Student: The target is single-stranded DNA-binding protein: MAGSVNKVILVGNLGKDPEIRRTQDGRPIANLSIATSETWRDKNSGERKEKTEWHRVVIFNEGLCKVAEQYLKKGAKVYIEGALQTRKWTDQSGVEKYSTEVVLQGFNSTLTMLDGRGGGGGGSFGEEPGGDFGSSGPVSSAPRRAVAAGGGGRNSDMDDDIPF

The starting antibody Fv, numbered sequentially along each of its heavy (HC) and light (LC) chains, is: VH: QVQLVQSGAEVKKPGSSVKVSCKASGYPLAFYFMHWVRQAPGQGLEWIGWIYAFKNLAEYNEKFKGKATITADESTNTAYMELSSLRSEDTAVYYCARGRFSGAFNYWGQGTLVTVSS VL: DIQMTQSPSTLSASVGDRVTITCRSSQSLQNSKGNTYLEWYQQKPGKAPKLLIYKASNLQSGVPARFSGSGSGTEFTLTISSLQPDDFATYYCFQSLRSPETFGQGTKVEVK

Predicted structure:
């Protein structure tokens, strides 16, 4: 092998419920929109600044699609491992453009809930992210569920905020 | 801006075939399902099928299996639908449509009238 | 296949009227998470359909607030609270839960 690595890790929140399409033979395909945010204090103005990046994630792994469908909803915090795939296309003005997705396919993919599963259980771990690769999952000390409560006010349809 | 532009109207004889194009702009067509919908004159909307070019997958309403073939060309960002063995009941306006991921078609082509007459 | 039945097929109304269109599905349109895959489309002669409502009750961006959707399970309603001249059109319900995706037969709203 040429010795290259194509690995993406995201820790972020879903901007909407997972979108699932099933083929007629029953195979699922899932789409996630994941937000990652940075905050800092602007050196010139002293104001608190925020920047949110939106990531398009597509899942072809059947086990991970089941996890997404059964357990994830808008606002859920997740850890994922996947690979970049970029597509070249030409817009109507003839300009070549590039668009990128994070793809979860094969046994090297990981999807872990960071919100915890409920129940009085102690330490949080990623649940089975496809079983075959759970040992490489993150050490999860998932935070308490204050985030969902704190965001409970104006959680409008995230389609207004998603650029894709 | 997401935009879907279809090929122009066609007049065909029974027994022939036709290939309708749908050129997508503003996004890579491989990332979304492209659907095809038809409307016979004076009648309602009818779903034909979709293509998901990223996985080279297409699925069809059973009614149109053997009649319609849906393909895509990522290099030109264009989806196609071919209708074979045309008959007069295939006369309709054919639309391409795209939603977010599954359904909710918020982008439609302008429609392509295919007329099959003897 | 999920069959979608709209009523009425044709509706005569005047500007200012409250218009209600009903759509019934042969199976529940709700998935295991409780999301409902029912949409409403408007179509004017010679034009492509336009999305009005998705997930039974969510108003699509750019659609006037006089349009609303409601219902769950197998029975759904599109309401136009005060009909405007621009609203004379044909309306379709659509399910995207199960392949083959299916439209209702349409409801034509025409001037009285």
């Amino acid at each position: 092998m040429a010795g290259s690595v194509n690995k993406v890790i995201l820790v972020g929140n879903l901007g909407k419920d997972p979108e699932i399409r099933r083929t007629q033979d029953g195979r699922p395909i899932a789409n996630l929109s994941i937000a990652t945010s940075e905050t800092w204090r602007d050196k010139n103005s002293g104001e608190r600044k925020e920047k949110t990046e939106w990531h398009r994630v597509v899942i072809f792994n059947e086990g991970l699609c089941k996890v997404a469908e059964q357990y994830l909803k808008k606002g859920a915090k997740v850890y994922i491992e996947g690979a970049l795939q970029t597509r070249k296309w030409t817009d109507q003005s003839g300009v070549e453009k590039y668009s990128t997705e994070v793809v979860l396919q094969g046994f090297n993919s990981t999807l872990t809930m960071l919100d915890g599963r409920g129940g009085g259980g102690g330490g949080s771990f990623g649940e089975e992210p496809g079983g075959d690769f759970g040992s490489s999952g993150p050490v999860s000390s998932a935070p308490r569920r204050a985030v969902a409560a704190g965001g409970g006010g104006r959680n409008s349809d995230m389609d207004d905020d998603i650029p894709f | 801006q997401v935009q879907l532009v279809q090929s122009g109207a066609e007049v065909k004889k029974p027994g022939s075939s036709v290939k309708v194009s749908c050129k997508a702009s503003g996004y890579p067509l491989a990332f979304y399902f492209m659907h095809w919908v038809r409307q016979a004159p004076g009648q309602g909307l009818e779903w034909i099928g979709w293509i998901y070019a990223f996985k080279n997958l297409a699925e069809y309403n059973e009614k149109f299996k053997g009649k319609a073939t849906i393909t895509a060309d990522e290099s030109t960002n264009t989806a196609y639908m071919e209708l074979s063995s045309l008959r007069s009941e295939d006369t309709a306006v054919y639309y391409c449509a795209r939603g977010r991921f599954s359904g909710a078609f918020n982008y439609w082509g302008q429609g392509t009238l295919v007329t099959v007459s003897s | 296949d999920i069959q979608m039945t709209q009523s009425p097929s044709t509706l005569s109304a005047s500007v200012g009227d409250r218009v209600t269109i009903t759509c019934r599905s042969s199976q529940s349109l709700q998935n295991s998470k409780g999301n409902t895959y029912l949409e409403w489309y408007q179509q004017k002669p010679g034009k492509a359909p336009k999305l009005l409502i998705y997930k039974a009750s969510n108003l699509q961006s750019g659609v006037p607030a006089r349009f609303s959707g409601s219902g769950s399970g197998t029975e759904f309603t599109l309401t136009i609270s005060s009909l405007q001249p621009d609203d004379f059109a044909t309306y379709y319900c659509f399910q995207s839960l199960r392949s083959p995706e299916t439209f209702g037969q349409g409801t034509k709203v025409e001037v009285k």

Tutor: All the structures and binding effects here come from computation rather than measurement.

Student: In the first round, is the variant with HC Y52F and LC N58Q a weaker or stronger partner for the target?

Tutor: Far weaker, by prediction. HC Y52 rests against target I29 and F60, while LC N58 has no steady contact. Phenylalanine keeps the ring but drops the hydroxyl. The variant cannot be placed reliably on the target, and the old contacts don't explain so large a loss.

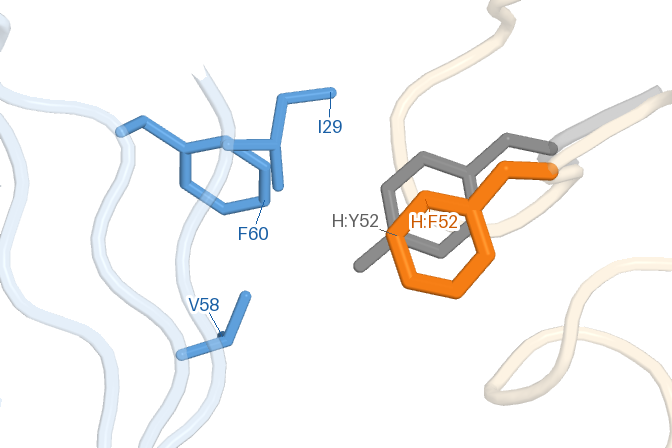
HC Y52F is overlaid on the starting pose near target I29, V58 and F60, with the old side chain gray, the new one orange and target residues blue. In every panel, a dashed line is a polar contact in that particular model; the discussion ignores those that don't recur across predictions.

Student: Is HC E59N with LC E101D something I'd regret ordering?

Tutor: Probably; predicted binding gets much worse, with no dependable pose. HC E59 touches target T23 and Q24 and hydrogen-bonds to the latter's backbone. LC E101 forms a salt bridge with target R21, which the shorter aspartate may struggle to reach, though either replacement could be responsible.

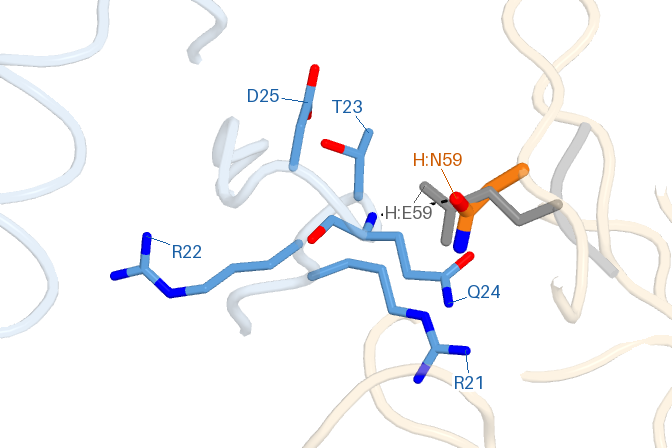
HC E59N is shown with target R21 through D25.

Student: Are HC K55F and LC K33R tolerated without loss of affinity?

Tutor: Yes, and predicted affinity even improves, so this becomes the parent, the design we build on. In CDR-H2, HC K55 touches only target F60, whereas phenylalanine reaches I29, V58, F60, V103 and Q105, a largely hydrophobic patch that plausibly suits a ring. HC L57 also takes over contact with target F60 from HC Y52 and F54.

In CDR-L1, LC K33 hydrogen-bonds to the backbone of target L72. Arginine, with its broad array of donors, adds the backbones of target E69 and Q70. Both replacements look useful, but their shares can't be separated.

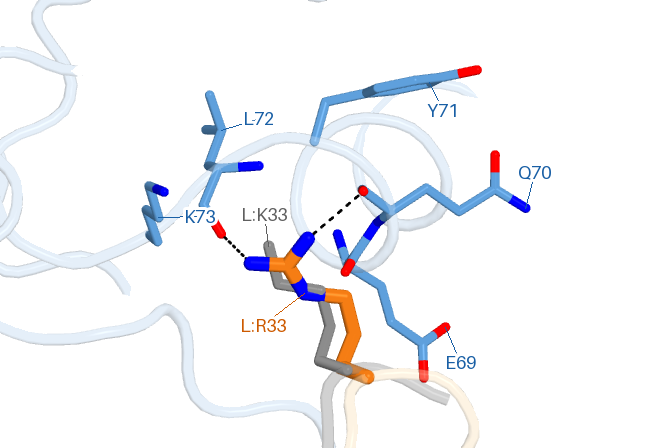
LC K33R is shown with target E69 through K73.

Student: Do HC N56G, HC E59N and LC R33N make a weaker or stronger partner?

Tutor: Much weaker than the parent, the predictions say, and its placement is uncertain. Asparagine is probably too short to reproduce the backbone bonds of LC R33. HC N56 has no lasting target contact, but glycine could loosen its loop, and the hold of HC E59 on target Q24 may change too.

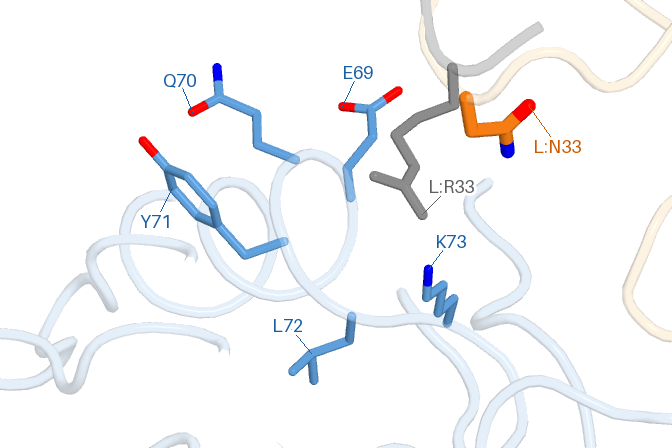
LC R33N is overlaid on the parent's pose beside target E69 through K73.

Student: Would I regret ordering just HC E59N and LC R33N?

Tutor: Probably; computed binding is again far worse, without a trustworthy pose. The glycine is therefore not required for the loss. Disturbing backbone bonds at two sites, target Q24 and the stretch around target Q70, may be enough.

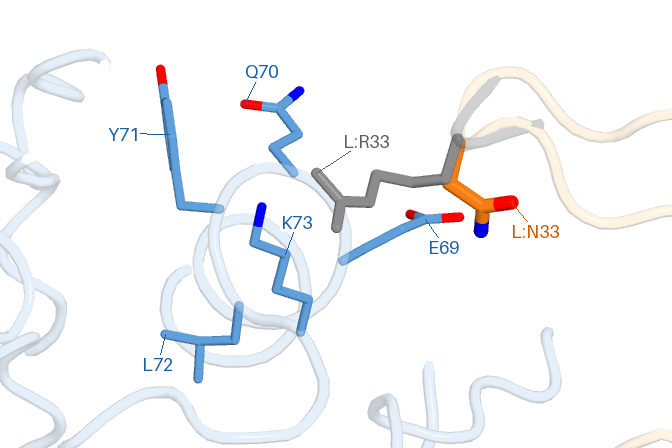
LC R33N is laid onto the parent's pose near target E69, Q70 and L72.

Student: Is HC N56G with HC E59N tolerated without loss of affinity?

Tutor: No, predicted affinity falls sharply even with LC R33 intact. In the parent, HC E59 lies near the like-charged target D25, so a neutral side chain might seem attractive. Any such relief is insufficient here, and there is no reliable structure to show why.

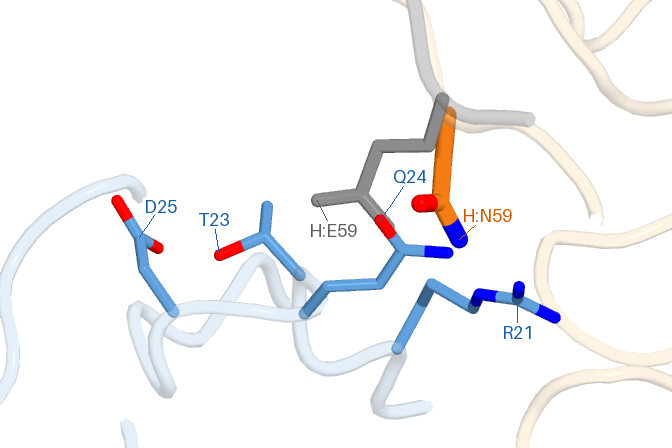
HC E59N is overlaid on the parent's pose near target T23, Q24 and D25.

Student: Is the variant with HC R100L and LC R33N weaker or stronger?

Tutor: Weaker, as modelled. LC N33 merely leans on target E69, giving up arginine's backbone bonds, which is a plausible cause. HC R100 only grazes target E19, and leucine grazes target K16 and R21 instead. HC F101 gains a backbone hydrogen bond to target R21, but that apparently doesn't compensate.

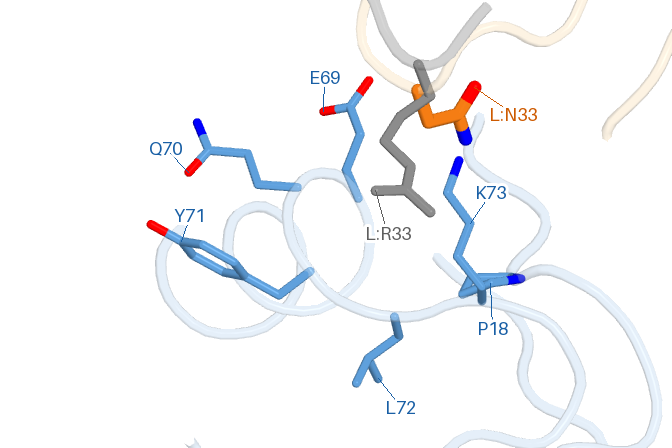
LC R33N is shown with target P18 and E69 through K73.

Student: Would I regret ordering HC Y27V, W50L and F101I together?

Tutor: Probably; expected binding is much worse, and no clear pose emerges. HC F101, in CDR-H3, lies against target E19, I20, I29, A30 and N31. HC W50 meets target R21, and HC Y27 brushes target W89. Smaller aliphatic side chains probably cover these surfaces less well than rings, though no single replacement can be blamed.

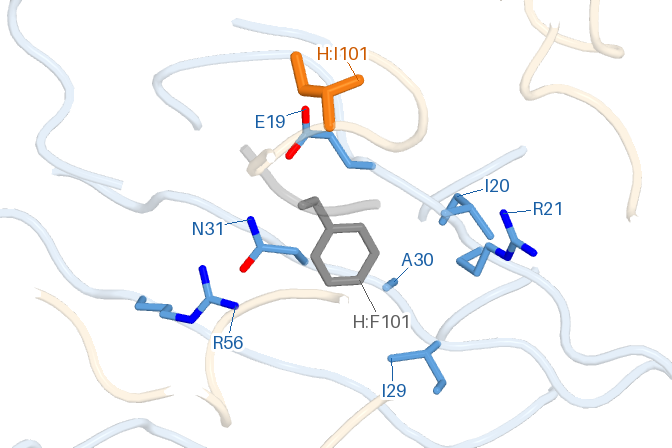
HC F101I is overlaid on the parent's pose among target E19, I20, I29, A30 and N31.

Student: Are HC Y52W and E59Y tolerated?

Tutor: No, the predicted loss of affinity is large. HC Y52 sits against target I29, and HC E59 against target T23 and Q24. Both replacements add bulk, so crowding is possible, but the variant's placement is too uncertain to confirm it.

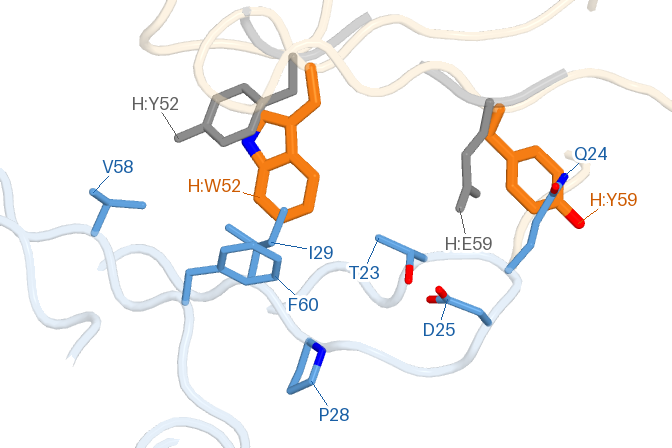
HC Y52W and E59Y are overlaid on the parent's pose near target T23, Q24, I29 and F60.

Student: Do HC F55N, HC S102A and LC R33Y give a weaker or stronger partner?

Tutor: Far weaker, it appears from the prediction, with no settled pose. Asparagine removes the HC F55 ring from the hydrophobic patch, alanine removes the hydroxyl that bonds to target R21, and tyrosine cannot donate several hydrogen bonds as LC R33 does. Any of these could matter.

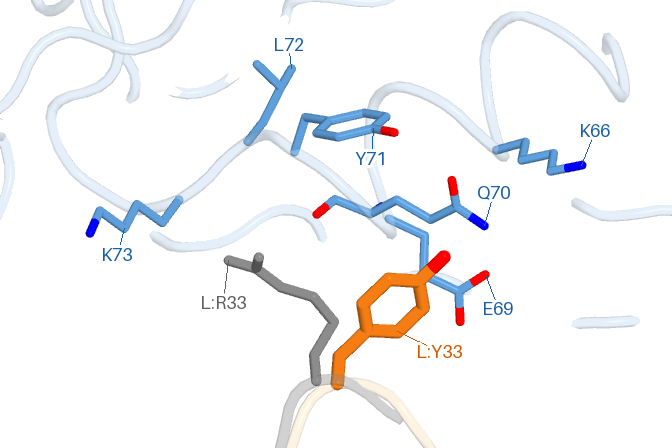
LC R33Y is overlaid on the parent's pose near target K66 and E69 through K73.

Student: What about HC F55K, HC G99A and LC R33N? Would I regret that order?

Tutor: Probably; modelled binding drops steeply. Lysine returns a charge to the patch around target I29, V58 and F60, while asparagine likely forfeits the backbone bonds of LC R33. HC G99 makes no steady contact, though an added methyl might reshape CDR-H3. Without a credible pose, these remain inferences.

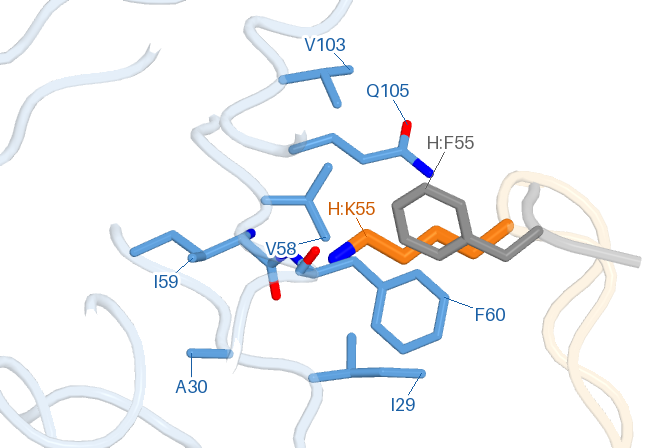
HC F55K is overlaid on the parent's pose among target I29, V58, F60, V103 and Q105.

Student: Can the parent take HC F31L, HC E59T and LC R33K without losing affinity?

Tutor: No, computed affinity is far lower, and the new contacts are uncertain. HC F31, in CDR-H1, nestles against target R56, R87, S99, T100 and E101, and leucine may fill that space poorly. Threonine shortens the side chain facing target Q24, and LC K33 makes fewer backbone bonds in the starting design than arginine does in the parent.

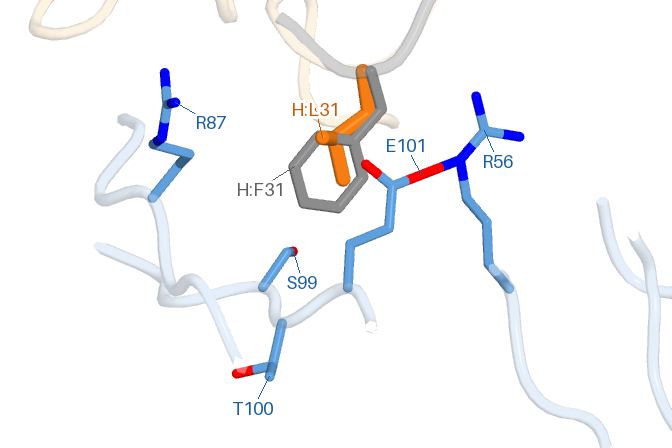
HC F31L is overlaid on the parent's pose among target R56, R87, S99, T100 and E101.

Student: Is the variant with HC E59N, R100L and N106D a weaker or stronger partner?

Tutor: Stronger, by prediction, and it becomes the parent. HC N59 keeps the contact with target T23 and the bond to the Q24 backbone, without a negative charge beside target D25. HC L100 skims target R21 where arginine skims E19, and HC position 106 has no steady contact before or after. The pose shifts: HC A30 reaches target R87, and HC L57 reaches target T23 and R27. Meanwhile HC W50 leaves target R21, and HC F54 loses target V58 and a backbone bond to R87.

Student: So is charge relief the explanation?

Tutor: At most partly, since HC E59N also appears in several losing rounds, and HC R100L in one. HC N106D is the only new replacement, but it is never tried alone. The benefit may depend on the combination and its shifted pose; the contacts don't settle it.

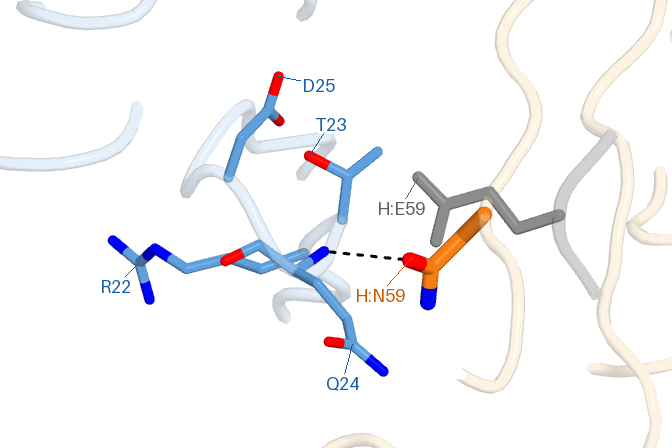
HC E59N is shown with target R22, T23, Q24 and D25.

Student: Would I regret adding HC F33Y, HC S102N and LC S96P?

Tutor: Probably; predicted binding is much worse, with no convincing pose. All three positions lie around target R21: HC F33 presses against it, HC S102 brushes it, and the LC S96 backbone hydrogen-bonds to it. Larger side chains could crowd that arginine, and proline could distort CDR-L3.

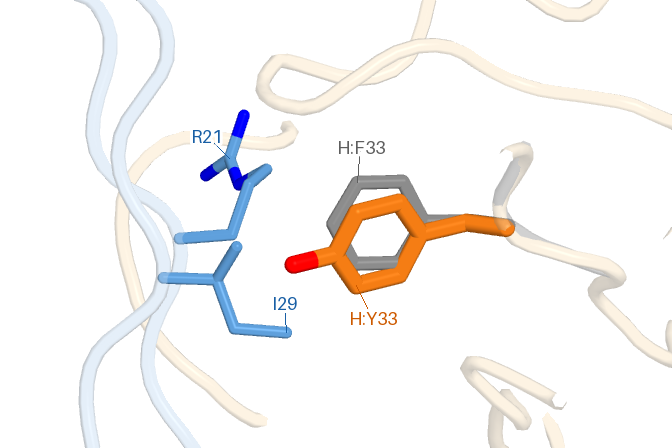
HC F33Y is overlaid on the parent's pose near target R21 and I29.

Student: Are HC Y27W and Y52I tolerated without loss of affinity?

Tutor: No, expected affinity falls a long way, and the variant has no reliable placement. HC Y27 only grazes target W89, while HC Y52 lies against target I29. Branched isoleucine may not reproduce the ring's fit, or tryptophan may disturb CDR-H1.

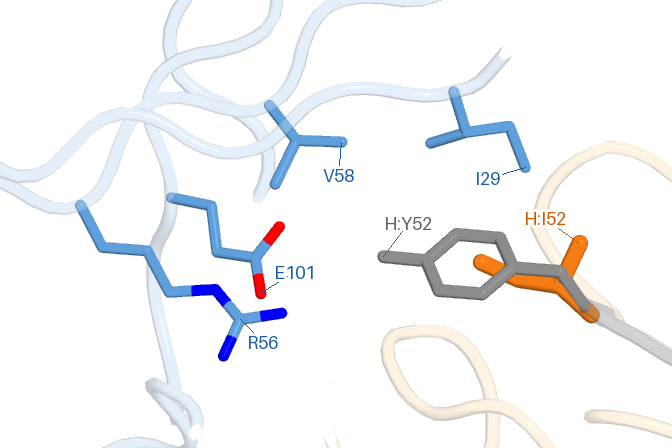
HC Y52I is overlaid on the parent's pose near target I29, R56, V58 and E101.

Student: Do HC F31K and F101Y make a weaker or stronger partner?

Tutor: Far weaker, as computed, with the pose in doubt. HC F31K swaps a well-surrounded ring for a positive charge near target R56 and R87, which could repel it. HC F101 contacts target E19, R21, I29, A30, N31 and V58, perhaps leaving no room for a hydroxyl. This round doesn't separate the two effects.

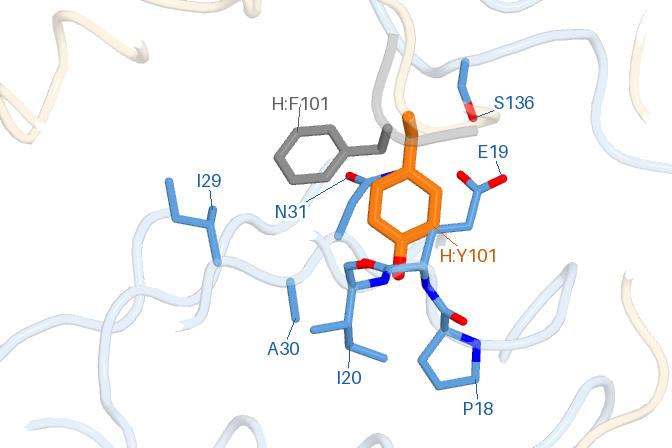
HC F101Y is overlaid on the parent's pose among target E19, I29, A30 and N31.

Student: Which design comes out best overall?

Tutor: The one carrying HC K55F, E59N, R100L and N106D with LC K33R. It has a confidently modelled interface and is predicted to bind far better than the start. Its sequence is: VH: QVQLVQSGAEVKKPGSSVKVSCKASGYPLAFYFMHWVRQAPGQGLEWIGWIYAFFNLANYNEKFKGKATITADESTNTAYMELSSLRSEDTAVYYCARGLFSGAFDYWGQGTLVTVSS VL: DIQMTQSPSTLSASVGDRVTITCRSSQSLQNSRGNTYLEWYQQKPGKAPKLLIYKASNLQSGVPARFSGSGSGTEFTLTISSLQPDDFATYYCFQSLRSPETFGQGTKVEVK

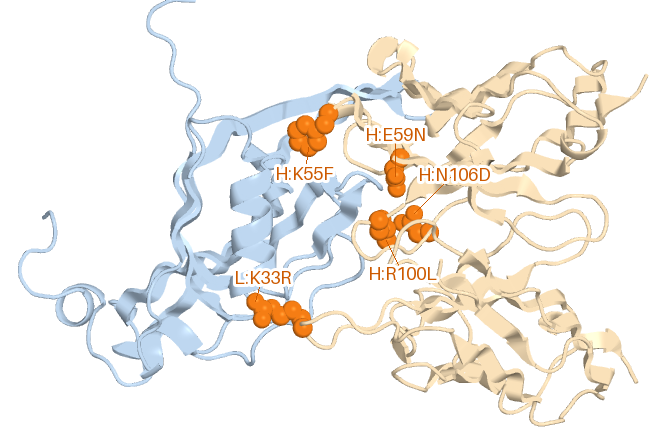
The whole final complex is shown with the target pale blue, the binder pale orange and side chains that differ from the start as orange spheres.

Student: What does this target want from a binder?

Tutor: The predictions favor aromatic rings against its strands: HC F55 on the patch around target V58, F60 and V103, HC Y52 and F101 beside target I29, HC F31 and F54 by target R87, and HC F33 against target R21.

Around these, they favor polar anchors. LC R33 offers a long hydrogen-bond donor to the backbones of target E69, Q70 and L72. HC N59 bonds to the target Q24 backbone, although asparagine there comes out ahead only alongside HC L100 and D106. The final model also has salt bridges from HC E74 to target R87 and from LC K55 to target E19, neither probed by a replacement.

They disfavor combinations that trade the contacting rings for aliphatic, polar or charged side chains, shorten LC R33, or rework the HC F33 and LC S96 surroundings of target R21. Even swaps between aromatics appear only in losing variants. Since every round changes several residues, these preferences are firmer for combinations than for any single position.